# Designing a nanobody against a protein from an uncultured bacterium

The target is a protein, or possibly one domain of it, from the uncultured bacterium genome assembly Metasoil_fosmids_resub.

Target sequence: MSGRKFQIVVLDRGFVYAGHVAIEGDWVDIEDAINLRYWGTTRGLGQLALEGPTDGTKIDRVGHVRAPIRALISLIDTREESWTQS

Starting nanobody, numbered sequentially along the chain: QVKLQESGGGLVQPGESLTLSCAVSVRIRVSDLLGWYRQAPGKQREMVASIDFVGGTNYLDSVKGRFTVSRDNTKNTVKLQMNSLKPEDTAIYYCNANIMSRSREYDYWGQGTQVTVSS

Backbone model:
Amino acid sequence: MSGRKFQIVVLDRGFVYAGHVAIEGDWVDIEDAINLRYWGTTRGLGQLALEGPTDGTKIDRVGHVRAPIRALISLIDTREESWTQS
Amino acid sequence: QVKLQESGGGLVQPGESLTLSCAVSVRIRVSDLLGWYRQAPGKQREMVASIDFVGGTNYLDSVKGRFTVSRDNTKNTVKLQMNSLKPEDTAIYYCNANIMSRSREYDYWGQGTQVTVSS
Repeated sequence: MSGRKFQIVVLDRGFVYAGHVAIEGDWVDIEDAINLRYWGTTRGLGQLALEGPTDGTKIDRVGHVRAPIRALISLIDTREESWTQS
Repeated sequence: QVKLQESGGGLVQPGESLTLSCAVSVRIRVSDLLGWYRQAPGKQREMVASIDFVGGTNYLDSVKGRFTVSRDNTKNTVKLQMNSLKPEDTAIYYCNANIMSRSREYDYWGQGTQVTVSS
């Protein structure tokens, strides 16, 4: 946990998650994960990453996600204080 | 490890309002669900309200429109605003945190706070 970054994860076929990410071999491993069902943004995932959720953001609780690294499209760094407590 | 501390309970008249507050001792994670349950004497504990990280809420039908749950992620608190209180709302109210970790869900509970609505 302490060695992981909180990131937005874009996977193939348009699945978008957020959580604490590690790369473990050929797998992307996401702890404390949520699915970003609706972004609720006017400026896309960059806004979510830097400013955090909006009133229009809707999530699903997932918990733990593993996906093949070949499915990984991008990892987006977040501004920590916008997503977790300081 | 996770500690939940309720406050704000008491004795009120029908139609009055109370605000319950719950302090959470650890960092609230995006996958956590927070909420309130209640238990009246001789009854099962029932969910009253829940709130997710982005403010998505769910309510017991009998309190819908009268109760509002909210959370402040920067202060690690969750609140329950109870308006138009009725004698049937009399119960011990418990703060709850449901935490998802790998293949398990964990529920953590506060000690409870008594709400009594006089008849």

All structures and effects described here come from a structure prediction model, and no binding was measured.

## CDR1 and the neighbouring loops

The starting nanobody serves as the template. The first design is L33I/F53I: Leu33 in CDR1 rests against target Arg61, and Phe53 in CDR2 against target Trp83. Predicted binding is unchanged, and the template stays. Ile33 keeps the contact with target Arg61, while Ile53 lies against target Thr84 and Gln85. Binder Val30 now reaches target Trp83, which may offset the missing aromatic ring.

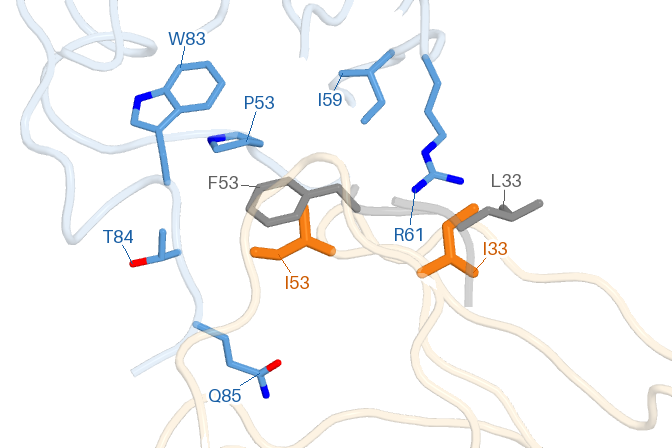
F53I/L33I near target Arg61, Trp83, Thr84 and Gln85, with old side chains gray, new ones orange and target residues blue. Each close-up shows one of several predicted models, with close polar atoms joined by dashes; only those that persist from model to model count as bonds in the text.

S31V/L33S replaces Ser31, which touches target Asp32 and hydrogen-bonds through its backbone to target Arg61, along with Leu33, which also meets that arginine. The result is a large predicted loss, with no reliable placement of the binder. A branched valine may crowd the backbone bond, and serine offers less packing surface than leucine.

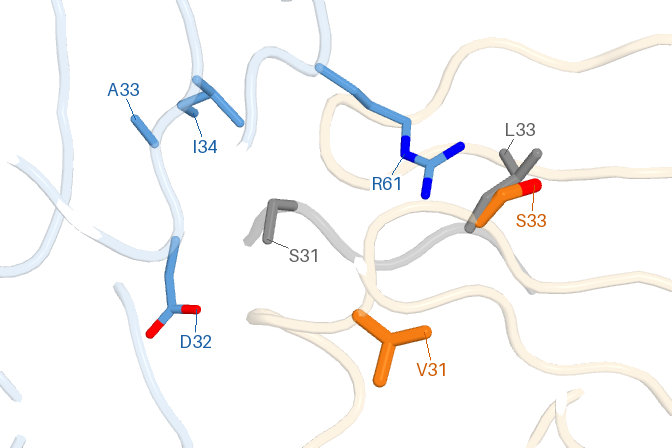
S31V/L33S beside target Asp32, Ile34 and Arg61.

In F53Y/N98Y, the residues replaced are Phe53, next to target Trp83, and Asn98 in CDR3, which bonds to target Arg61 through both backbone and side chain. Predicted binding is sharply reduced, and the binder's position becomes uncertain. Tyrosine probably cannot reproduce asparagine's compact hydrogen-bonding geometry, though the added hydroxyl at 53 could also matter.

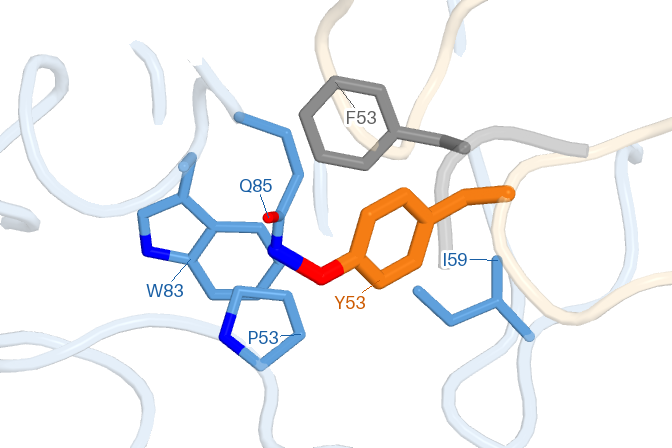
F53Y with target Pro53, Ile59, Trp83 and Gln85.

L33Q/V54E changes Leu33, beside target Arg61, and Val54, which nestles among target Pro53, Thr57 and Ile59. The predicted effect is strongly negative, and no dependable pose emerges. Both substitutions put polar groups where hydrocarbon was packed, and shielding a glutamate from water is likely to be especially costly.

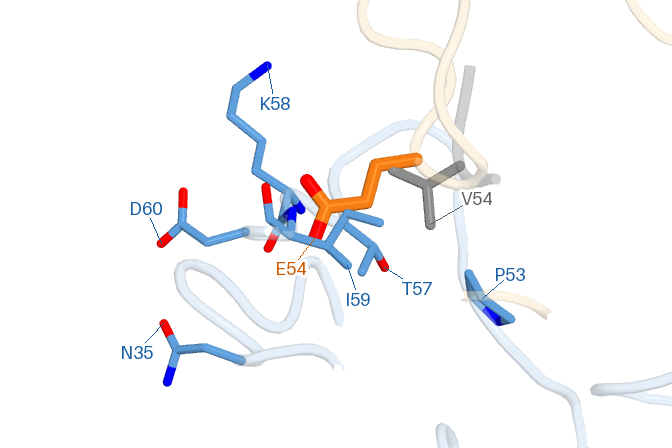
V54E among target Pro53, Thr57, Lys58 and Ile59.

R29L/S31I alters two neighbours of target Asp32: Arg29, which forms a salt bridge with it, and Ser31. A large predicted loss follows, leaving the pose unresolved. Leucine cannot make the salt bridge, but the larger side chain at 31 is an equally plausible cause.

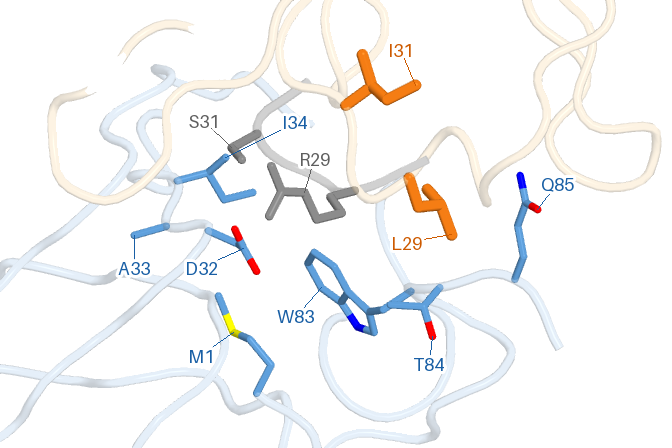
R29L/S31I near target Asp32, Ile34 and Trp83.

S31T/D52R pairs a substitution at Ser31, by target Asp32 and Arg61, with one at Asp52, which contacts target Ile59. Predicted binding is reduced, and the model cannot place the binder with confidence. Arginine adds length and positive charge near target Arg61, which may be unfavorable, and threonine adds bulk at 31.

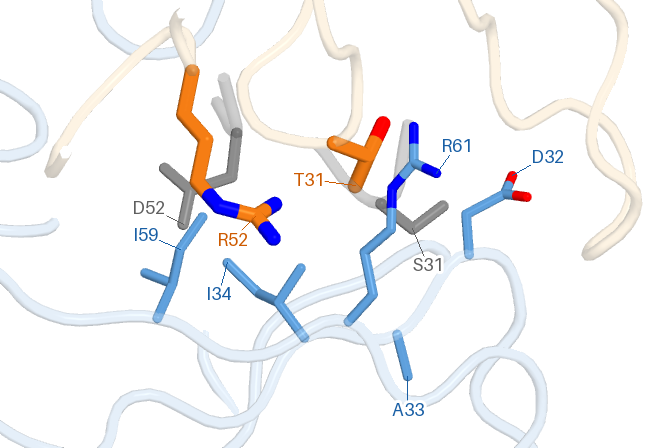
S31T/D52R with target Asp32, Ile59 and Arg61.

I28G/V30A trims Ile28, which has no stable target contact, and Val30, which sits against target Phe6 and Ile34. The predicted effect is neutral, so the starting template remains. Ala30 touches target Phe6 and Trp83, and Gly28 forms a backbone-to-backbone hydrogen bond with target Gln85. This main-chain pairing may compensate for the smaller side chains.

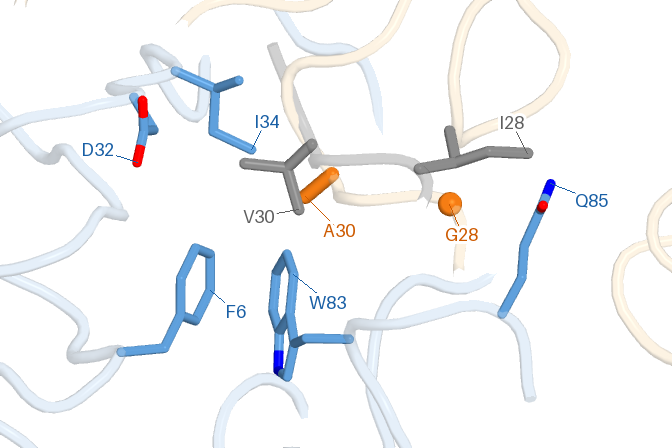
V30A/I28G near target Phe6, Ile34, Trp83 and Gln85.

## CDR2 and the patch around target Ile59

V54F/N98R replaces Val54, in contact with target Pro53, Thr57 and Ile59, and Asn98, the hydrogen-bond partner of target Arg61. Predicted binding falls steeply, and no pose is trustworthy. The phenyl ring may be too big for the valine's site, while Arg98 would bring a positive charge up to the target's arginine.

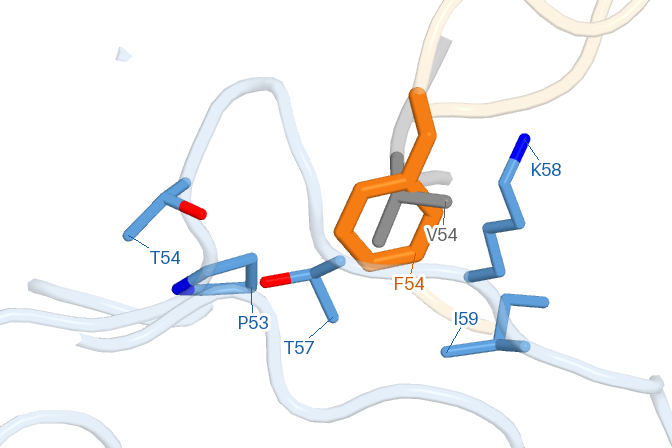
V54F with target Pro53, Thr54, Thr57 and Ile59.

V54L/N58K lengthens the side chain at that same patch and changes Asn58, which makes no lasting contact with the target. This gives a predicted loss and an uncertain pose. Since leucine is also hydrophobic, the site may select for valine's size and shape, although the new lysine could contribute.

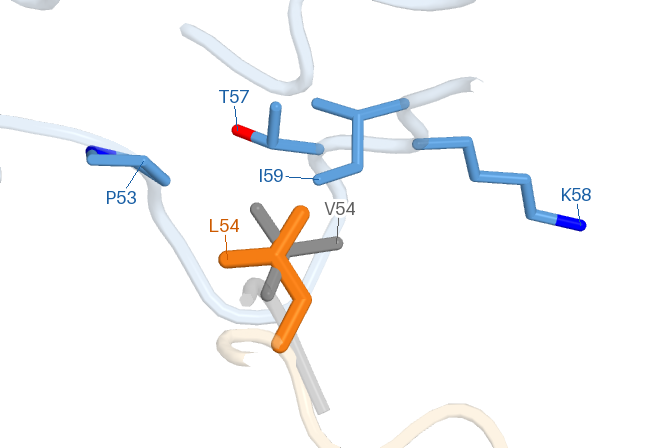
V54L beside target Pro53, Thr57, Lys58 and Ile59.

## The target's C-terminal tail and the strand around its Asp32

R27T/I99V changes Arg27 in CDR1, which lies against target Thr84, and Ile99 in CDR3, which only grazes target Arg61. There is a large predicted gain, and this design becomes the template. Thr27 touches target Thr84 and Ser86, while Val99 has no consistent contact. Binder Ile28 and Val30 now pair backbone to backbone with target Gln85 and Trp83, respectively. Binder Arg29 gives up its salt bridge and moves to target Thr84.

Threonine favors an extended backbone and may help CDR1 lie along the target's tail, though the two substitutions are not tested separately.

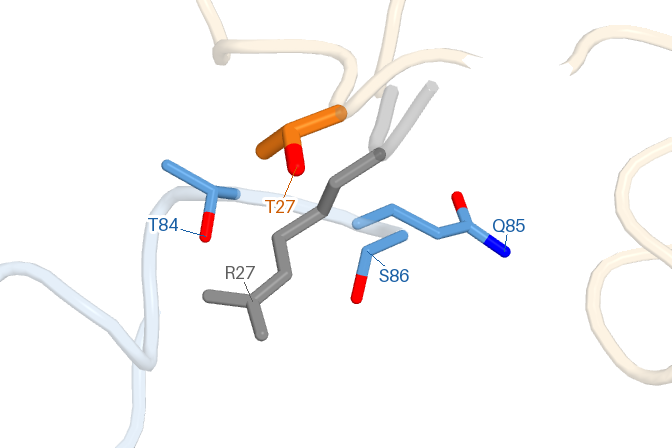
R27T alongside target Thr84, Gln85 and Ser86.

D32A/S101P modifies two marginal contacts: binder Asp32 brushes target Arg61, and Ser101 brushes target Met1 and Asp32. The predicted effect is negative. Pro101 gains a backbone bond with target Asp32, but binder Ile28 loses its bond to target Gln85 and Thr27 leaves target Ser86. The tail contacts may be worth more than those gained.

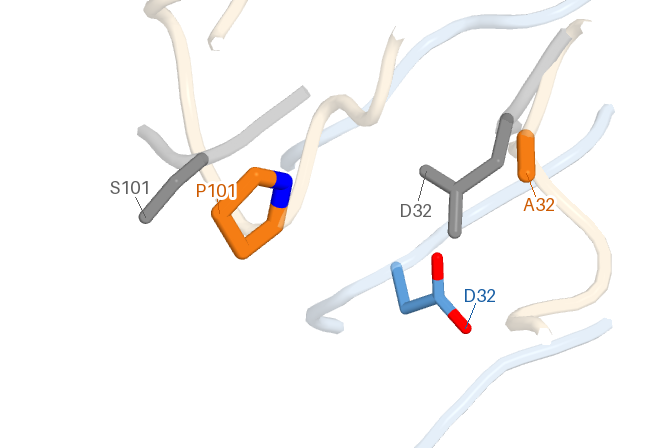
S101P/D32A with target Asp32.

S31Y/V54E replaces Ser31, at target Asp32 and Arg61, and Val54, at target Pro53, Thr57 and Ile59. Predicted binding is greatly reduced. Tyr31 reaches target Phe6, Ile34, Ile59 and Trp83, while Glu54 touches target Lys58 and bonds to the backbone of target Ile59. However, binder Val30, Leu33 and Asp52 each lose a contact, suggesting that the larger residues push the binder out of its earlier fit.

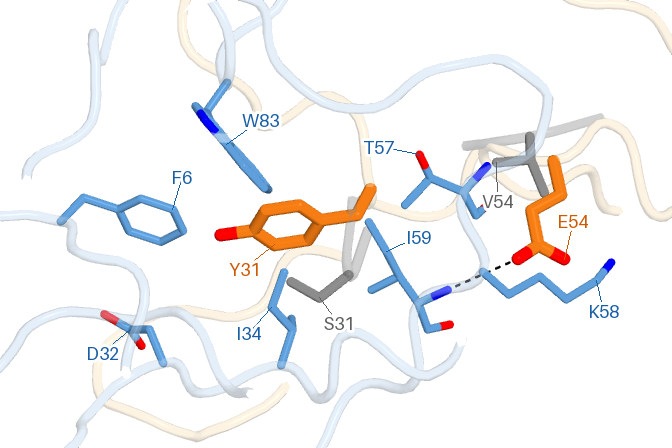
S31Y/V54E among target Phe6, Ile34, Lys58, Ile59 and Trp83.

S31T/S103T adds a methyl group to both Ser31 and Ser103. In this template, Ser103 in CDR3 touches target His64, bonds to target Asp32 through its main chain, and bonds to the backbones of target Asp32 and Gly63 through its hydroxyl. The outcome is a predicted loss. Thr31 keeps the serine's contacts, but Thr103 holds none, and the binder's tail contacts thin out. Position 103 is therefore the likelier cause, perhaps because the methyl does not fit.

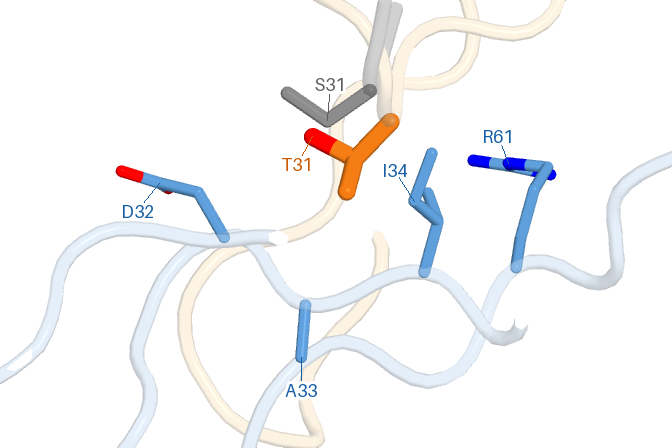
S31T next to target Asp32, Ile34 and Arg61.

## Around target Trp83 and Arg61

V30A/N98L changes Val30, now against target Phe6 and Trp83, and Asn98, bonded to target Arg61. The model gives a large predicted loss and no convincing pose. Ala30 was tolerated alongside Gly28 in the earlier template, so suspicion falls on Leu98, whose side chain cannot hydrogen-bond.

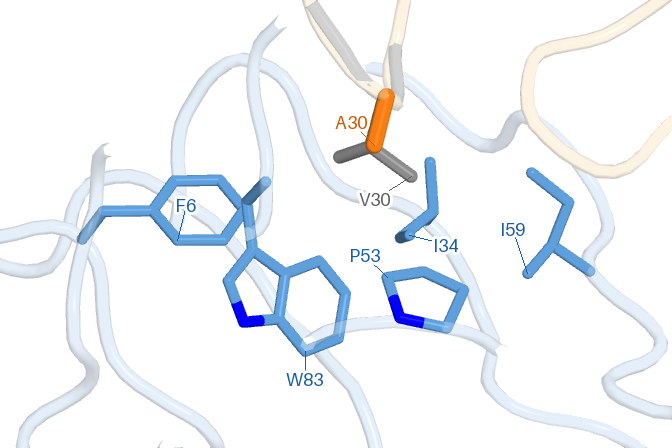
V30A near target Phe6, Ile34 and Trp83.

V54Q/R102E replaces Val54, in its patch by target Ile59, and Arg102, which touches target Met1 and bonds through its backbone to target Asp32. The predicted effect is strongly negative, with the pose again in doubt. Like every replacement tried at 54, glutamine is larger than valine. Glu102 may also be repelled by target Glu31 and Asp32.

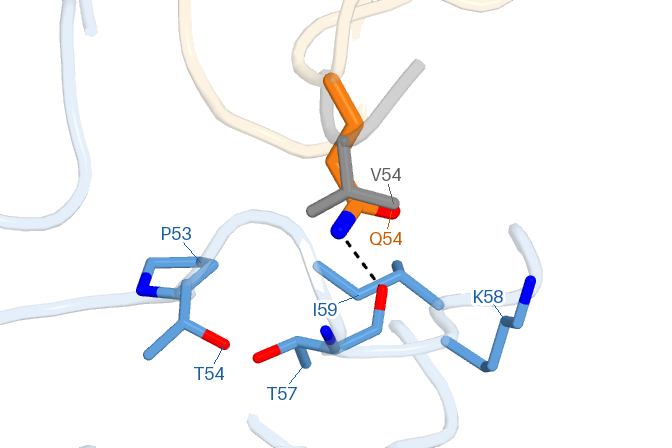
V54Q with target Pro53, Thr57 and Ile59.

V26I/M100L changes Val26, at the fringe of target Gln85 and Ser86, and Met100, which lies across target Asp32, Arg61 and Gly63. Predicted binding is improved, and the design is adopted as the template. Ile26 only skims target Gln85, Leu100 retains target Asp32 and Arg61, and binder framework residue Asn76 gains a hydrogen bond to the backbone of target Ser86. That bond or leucine's lower flexibility may help, but neither substitution can be credited alone.

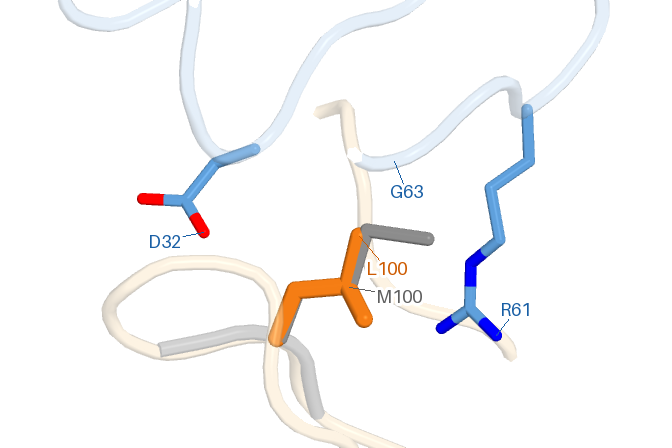
M100L against target Asp32, Arg61 and Gly63.

## The edges of CDR1 and CDR3

R29S/S101K replaces Arg29, resting on target Thr84, and Ser101, which scarcely meets target Asp32. A predicted gain makes this the new template. Ser29 and Lys101 touch the target only lightly, while binder Asn76 adds a hydrogen bond to target Gln85. These contacts explain little, although lysine's charge may suit the acidic surface nearby.

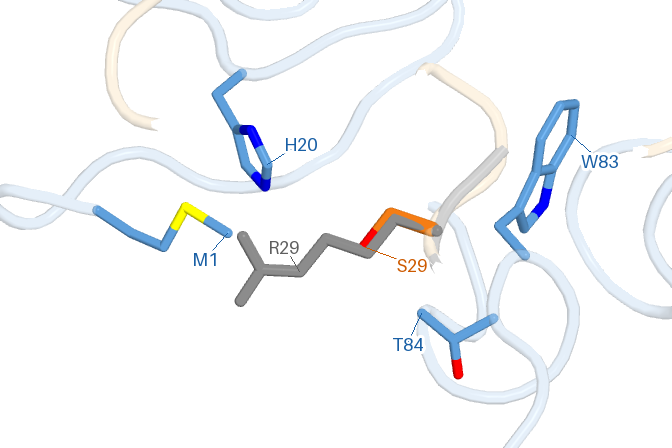
R29S near target Met1, His20, Trp83 and Thr84.

I28D/S103T changes Ile28, backbone-paired with target Gln85, and Ser103, which engages target Glu31, Asp32, Gly63 and His64. Predicted binding is greatly reduced, and the template is kept. Asp28 loses the pairing and only brushes target His20 and Asp32, binder Val30 loses its backbone bond to target Trp83, and Thr103 again has no stable contact. Aspartate is poorly suited to strand-like pairing, so both loops may be disrupted.

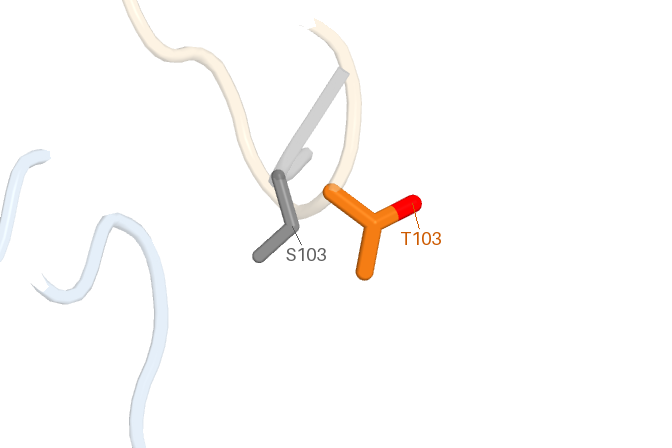
S103T, with no target residue close enough to be drawn.

## What the target asks of a binder

The best design combines R27T/I99V, V26I/M100L and R29S/S101K. It shows a large predicted gain over the starting nanobody, and its interface is modelled with confidence.

Its sequence is: QVKLQESGGGLVQPGESLTLSCAVSITISVSDLLGWYRQAPGKQREMVASIDFVGGTNYLDSVKGRFTVSRDNTKNTVKLQMNSLKPEDTAIYYCNANVLKRSREYDYWGQGTQVTVSS

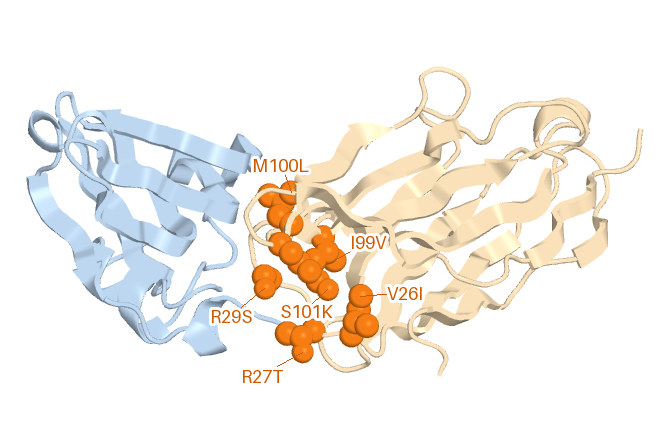
The whole final complex, with the target pale blue, the binder pale orange and side chains that differ from the start as orange spheres.

The predictions favor a CDR1 that runs along target residues Trp83 to Ser86, with threonine at 27 and backbone bonds from positions 28 and 30, supported by framework Asn73 and Asn76. The starting salt bridge from binder Arg29 appears dispensable.

Around target Arg61 and Asp32, they favor a small serine at binder position 31, a hydrogen-bonding asparagine at 98, aliphatic side chains at 33 and 100, and an unbranched serine at 103. Hydrophobic packing comes from binder Val30 against target Phe6 and Trp83, Phe53 against target Trp83, and a compact Val54 against target Pro53, Thr57 and Ile59. Binder positions 30 and 53 seem to allow some variation.

Because every substitution was tested with a partner, the cautions for single positions are inferences. The predictions argue against larger side chains at 31 and 54, replacing Asn98, threonine at 103 and, less firmly, polar residues at 33, arginine at 52 and acidic residues at 28 and 102.